Minibinder variants against a Flavobacteriales pRiA4b Orf3-like protein

The target was the plasmid pRiA4b Orf3-like domain-containing protein from Flavobacteriales.

Target sequence: MIYRIRIILDCKEDVIRDIEIKETCSFEDLHLLIINYFNFNKGEMASFYLSNDDWKQGDEIMLESFEKNSSQMIMKNTNLNTIVNEKQKKFIYVYDFLKLWTFFIEIFELSDEKKDTVYPKNIFSKGNLPKEAPEKQFIGEQKRNTYEDENLDYTNFDDYY

Starting binder sequence: NEENEARKDKIFEKFDIALEDGITPEYLKKIAQQIIFLIRAILASPDVSEEDKEILEEAEKMLLEFLANQGGKREMAAISEFLRKKLGYN

Predicted structure:
Amino acid sequence: MIYRIRIILDCKEDVIRDIEIKETCSFEDLHLLIINYFNFNKGEMASFYLSNDDWKQGDEIMLESFEKNSSQMIMKNTNLNTIVNEKQKKFIYVYDFLKLWTFFIEIFELSDEKKDTVYPKNIFSKGNLPKEAPEKQFIGEQKRNTYEDENLDYTNFDDYY
Amino acid sequence: NEENEARKDKIFEKFDIALEDGITPEYLKKIAQQIIFLIRAILASPDVSEEDKEILEEAEKMLLEFLANQGGKREMAAISEFLRKKLGYN
């Protein structure tokens, strides 16, 4: 299967890339595509975060490991199809944790692989990066929201406020 | 080489930002991860000197311990000072 993915820079202007990529590709493959599409320097740290309809930053998928025996998800060891499903189609990608270039990412369609097509493939492109990243504050992983737990009661441990 | 010198410059820029007022513990942790990432890039280069390699390996170890112990600005400042002195940075 092929994922159709929209990648939107979080800024005032429209900066958008839509791509087709094999579902068996890793998050590292996707990271390198984003680096290439936006002409980023490979020397900076980046992360994906599992996200939701409110674009909150959930569990992190890191570029590298910093702890032995960690259960931390690492991009090169995590294929898209092991994470993406009917309940997980949205991600946030942050490049450079000082400048905080932030992208909203959505798998918006699944497609059959076409015989004579080379993947990954750019299918839509709009706008260019601004010269400087929009001013942002660092946001790490955030605790789950009671509205996001579809398998539990919506009154889970009254710590929302 | 020139690329590795640029990486060293970025490392110290990140230390400087880490020591600014108002940096949260979560953000300090992320900056430490970025510094380790840059150190590993230098260590993977064929051009790194044996002297720099030993210094940077020690700095990486200190930063990994910093992460494991949820270290604060005092520990970060000590690592920065160690690395500046050993690498001859101002």

All structures and outcomes were computed rather than measured, with the effect of each change inferred from the predicted interface.

The first variant made the change Gln34Leu in the binder's second helix, where the glutamine lay against target Met45 and Phe97 and hydrogen-bonded to Asp96 and the Phe97 backbone. It ranked far worse than the starting design. Leucine kept only the Met45 contact, and binder Ile31 lost touch with target Leu98. The likely cost was the hydrogen bonding, which a hydrocarbon side chain cannot supply.

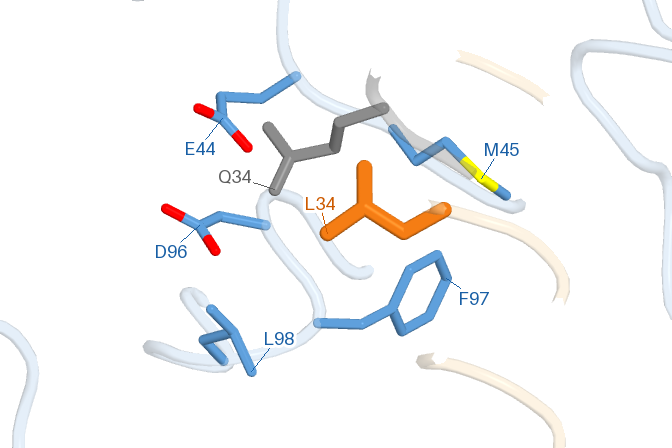
Gln34Leu, with the old side chain in gray, the new one in orange, and target residues including Met45, Asp96 and Phe97 in blue. Dashes in these pictures mark polar contacts in a single prediction; the discussion ignores those that don't recur across predictions.

Gln34Arg replaced the same hydrogen-bonding glutamine with a longer, positively charged residue. This was a large predicted loss against the start. The binder could not be placed on the target with confidence, so the cause was uncertain, though arginine may have been too long for the site.

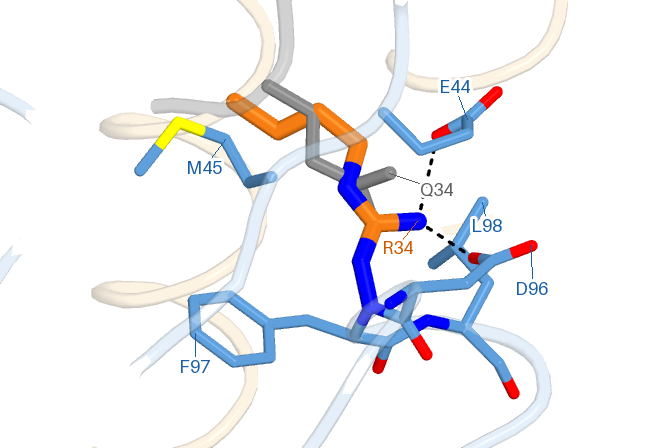
Gln34Arg near target Glu44, Asp96 and Phe97.

Lys30Met changed a second-helix lysine that formed a salt bridge with target Glu60 and rested on Phe97 and Phe138. It was predicted to be tolerated, without a gain, and the starting design was kept. Methionine touched both rings and target Leu100, while binder Gln33 reached Phe97 and binder Tyr27 lost its hydrogen bond to that residue's backbone. Added nonpolar contact may have offset the lost polar interactions.

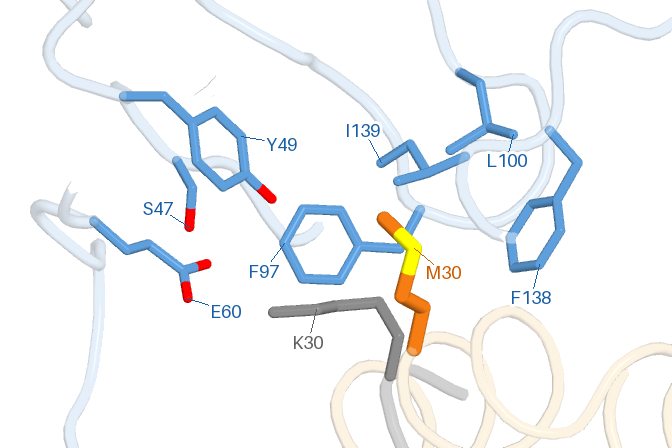
Lys30Met among target Glu60, Phe97, Leu100 and Phe138.

Gln33Val, one helical turn along, replaced a glutamine that leaned on target Phe66. The variant ranked far below the start and gave no reliable binding geometry. Valine is short, branches close to the backbone and suits helices poorly, any of which could have contributed.

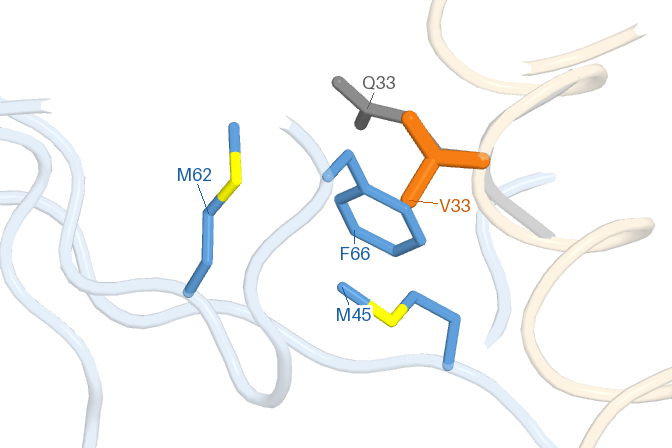
Gln33Val laid onto the earlier design's pose, beside target Met45, Met62 and Phe66.

Arg40Tyr altered a residue further down the second helix that paired with target Glu64, hydrogen-bonded to the Ser65 backbone and lay against Phe66. It was predicted to be severely damaging and was dropped. The binder's placement became uncertain, plausibly because a neutral ring could not reproduce arginine's charged hold on this loop.

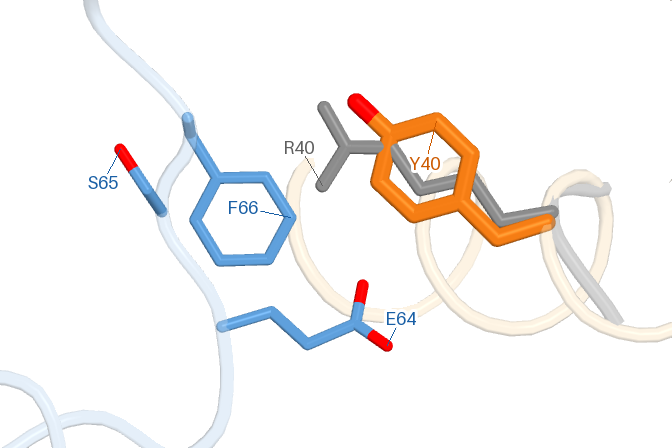
Arg40Tyr superimposed on the earlier design's pose, with target Glu64, Ser65 and Phe66.

Ile31Leu exchanged a second-helix residue in contact with target Leu98 for its isomer. It ranked better than the start and became the best design so far. Leucine only grazed target Phe97, so the contacts did not explain the gain; its greater preference for helices may have helped.

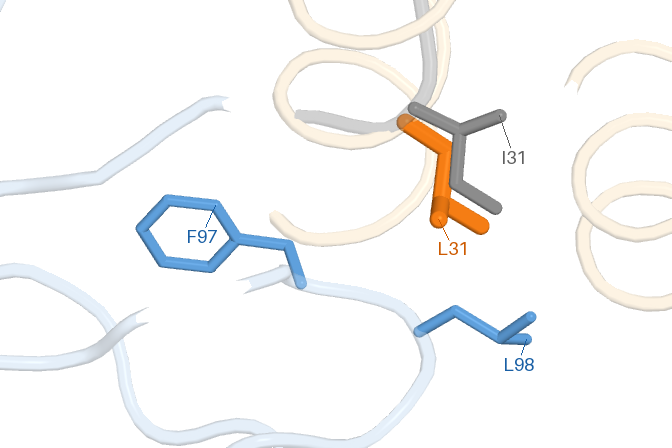
Ile31Leu next to target Phe97 and Leu98.

On the Leu31 design, Ile17Val was combined with Phe37Trp. Ile17, in the first helix, touched target Leu98, and Phe37, in the second, sat against the target loop residues Gly43, Glu44, Met45, Leu63 and Glu64. The pair ranked about level with the best design so far and was not kept. Both new residues preserved those contacts, and tryptophan also reached target Phe66, suggesting room for a larger ring but no clear reward for it.

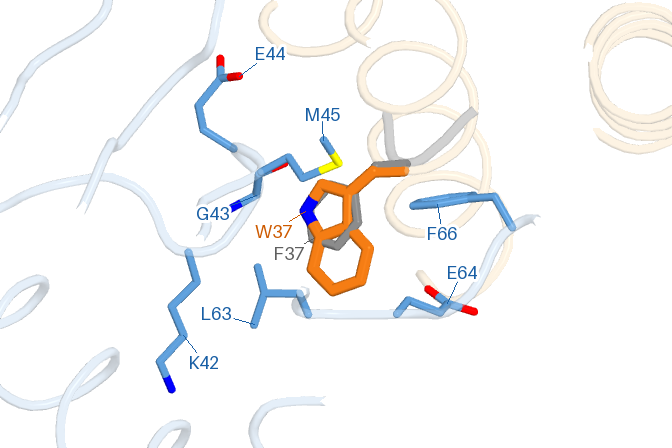
Phe37Trp with target Gly43, Glu44, Met45, Leu63, Glu64 and Phe66.

Lys30Ile and Arg40Glu together replaced the binder's salt-bridge partners for target Glu60 and Glu64. The result was a large predicted loss against the Leu31 design, with no dependable model of the complex. Glutamate at position 40 would probably repel target Glu64, although the share due to each change could not be separated.

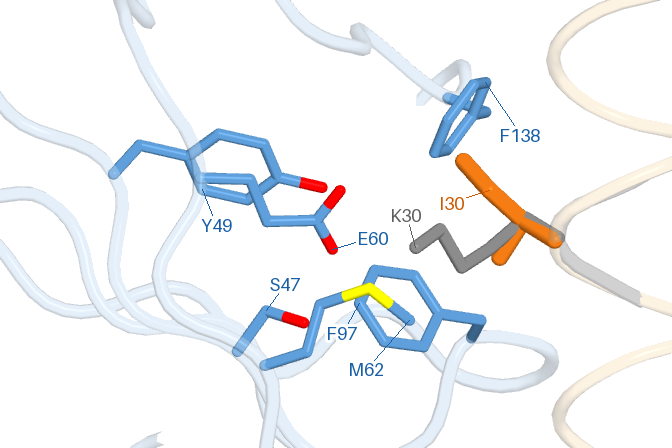
Lys30Ile overlaid on the earlier design's pose, near target Glu60, Phe97 and Phe138.

Ile17Lys with Phe37Tyr returned to the isoleucine on target Leu98 and the ring lying between the target's Met45 and Leu63 loops. The pair was predicted to be advantageous, and both changes were carried forward with Leu31. Each new residue touched the same partners as its predecessor, and binder Lys30 gained contact with Met45. More polar side chains may have suited partly exposed sites, but neither change could be credited alone.

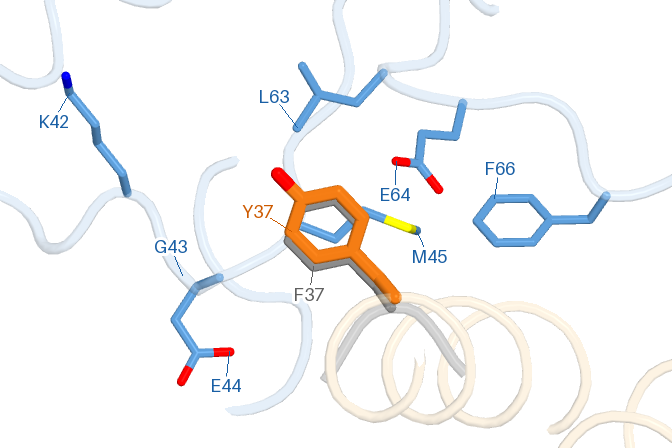
Phe37Tyr with target Gly43, Glu44, Met45, Leu63 and Glu64.

Lys17Arg then exchanged the lysine resting on target Leu98 for another long, positive residue. The ranking hardly moved, and lysine stayed. Arginine also touched Leu98, while binder Lys30 lost its contact with target Met45. Either side chain's aliphatic stem apparently served to cover the leucine.

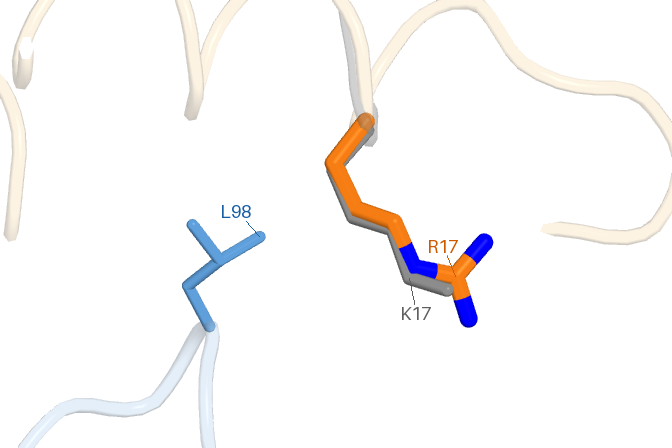
Lys17Arg beside target Leu98.

Lys14Val and Gln34His were made together. In the best design so far, first-helix Lys14 formed salt bridges with target Glu44 and Asp96 and touched Leu98. Binder Gln34 hydrogen-bonded to the same acids and the Phe97 backbone, nestling against Met45, Asp96 and Phe97. The variant ranked better, and both changes were kept.

Val14 retained only the Leu98 contact. His34 hydrogen-bonded to Glu44 and the Phe97 backbone and lay against Met45 and Asp96. Binder Lys10 gained a salt bridge to Asp96 and contact with Leu98, though it came close to the like charge of target Lys99, and binder Lys30 drew away from Met45. Lys10 may have taken over part of Lys14's role while histidine supplied hydrogen bonds from a more rigid side chain, but neither change was tested separately.

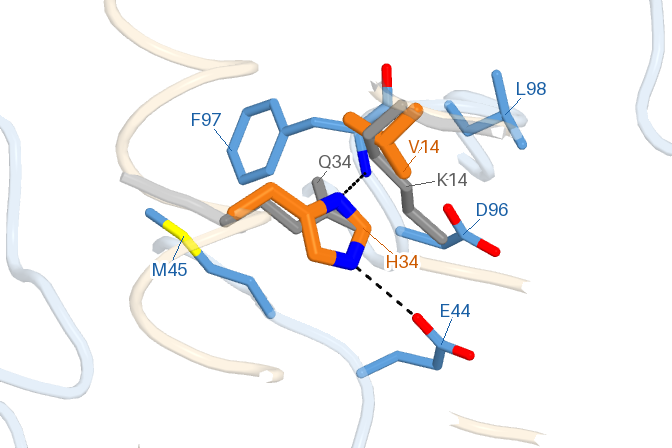
Gln34His and Lys14Val around target Glu44, Met45, Asp96, Phe97 and Leu98.

Lys10Met with Arg40Leu replaced the first-helix lysine paired with target Glu44 and Asp96 and the arginine that engaged target Glu64, Ser65 and Phe66. This was a predicted loss and was set aside. Met10 merely brushed Glu44 and Leu98, and Leu40 made no lasting target contact, although binder Glu26 gained a hydrogen bond to the backbone of target Glu141. Losing salt bridges at one or both sites was the likely cause.

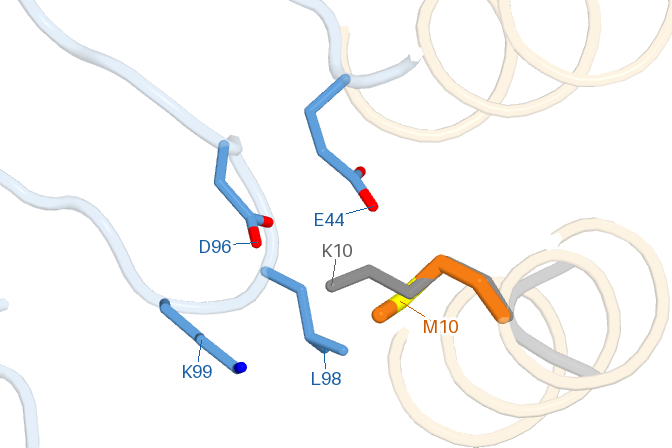
Lys10Met near target Glu44, Asp96, Leu98 and Lys99.

His34Tyr enlarged the ring that hydrogen-bonded to target Glu44 and the Phe97 backbone. It ranked about the same as the best design so far, so histidine remained. Tyrosine bonded to Glu44 and Asp96 and touched Met45, Asp96 and Phe97. Binder Lys30 regained target Met45, while binder Lys10, Leu31 and Tyr37 lost packing against target Glu44, Phe97 and Gly43, respectively. Position 34 seemed to accept several shapes, provided the side chain was uncharged and could form hydrogen bonds.

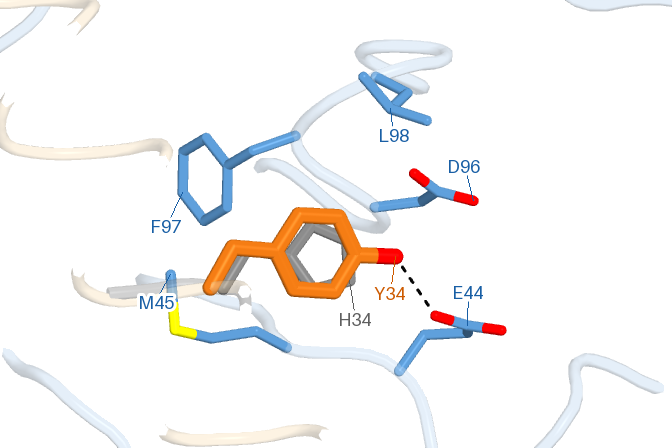
His34Tyr among target Glu44, Met45, Asp96 and Phe97.

Gln33Glu put a negative charge on a side chain that by then touched target Met45 and Phe66. It was predicted to be neutral and was not adopted. Glutamate held both contacts despite lying near the like-charged target Glu60. Taken with the valine variant, this suggested that length and shape mattered more here than charge.

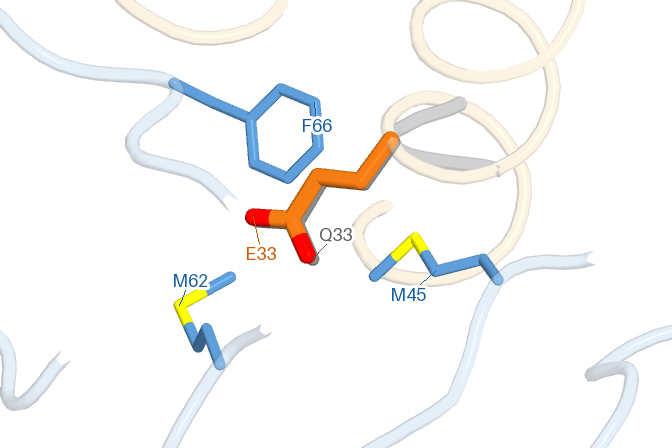
Gln33Glu beside target Met45, Met62 and Phe66.

Lys30His replaced the lysine that paired with target Glu60 and lay across Phe97 and Phe138. It brought neither a predicted gain nor a loss, and lysine was retained. Histidine kept the aromatic contacts and hydrogen-bonded to target Tyr49 and Glu60, perhaps compensating for the salt bridge. Binder Gln33 shifted from target Met45 to Met62, binder His34 and Tyr37 gained hydrogen bonds to the backbones of target Met45 and Lys42, respectively, and binder Lys10 moved away from target Lys99.

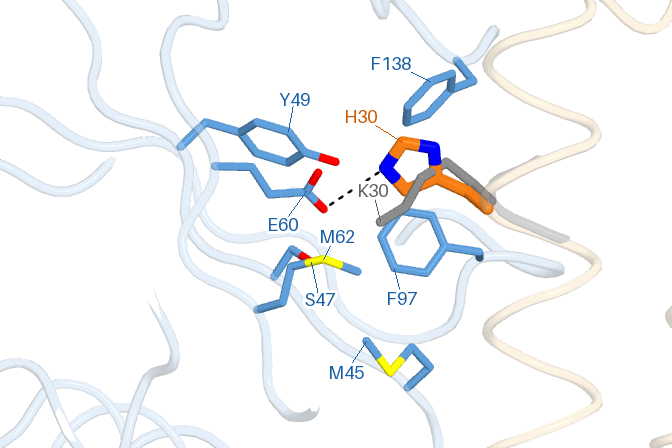
Lys30His with target Tyr49, Glu60, Phe97 and Phe138.

The best design overall carried Lys14Val, Ile17Lys, Ile31Leu, Gln34His and Phe37Tyr. It ranked far better than the start, and its interface was predicted with confidence.

Final binder sequence: NEENEARKDKIFEVFDKALEDGITPEYLKKLAQHIIYLIRAILASPDVSEEDKEILEEAEKMLLEFLANQGGKREMAAISEFLRKKLGYN

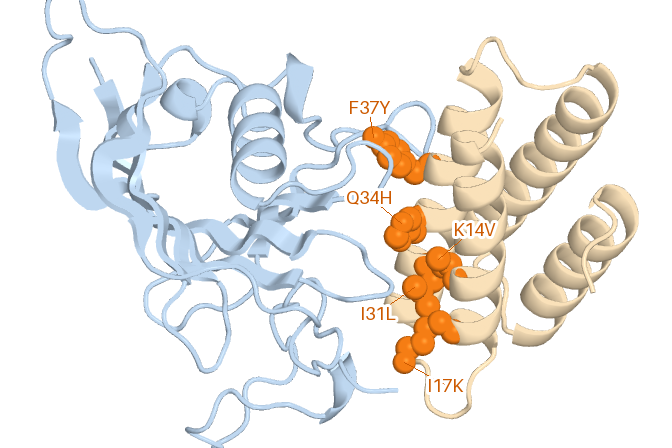
The whole final complex, with the target in pale blue, the binder in pale orange and side chains that differ from the start as orange spheres.

The predictions favored a binder whose second helix covered target Met45, Phe66 and Phe97 while offering polar partners to the surrounding acids. Binder position 34 did best with an uncharged hydrogen-bonding residue (histidine, tyrosine or glutamine) facing target Glu44 and Asp96. Position 40 favored arginine against target Glu64, as every variant lacking it ranked worse, though only tyrosine was tested alone. Position 33 suited the reach of glutamine or glutamate, and position 31 favored leucine over isoleucine.

Elsewhere the predictions allowed more freedom. Binder position 37 accommodated each aromatic ring tried, with tyrosine in the best design, and position 30 accepted lysine, methionine or histidine against target Phe97 and Phe138. On the first helix, varied side chains at 14 and 17 covered target Leu98, with binder Lys10 supplying positive charge to the nearby acids. The choices to avoid, by these predictions, were leucine or arginine at 34, valine at 33, and giving up the arginine at 40.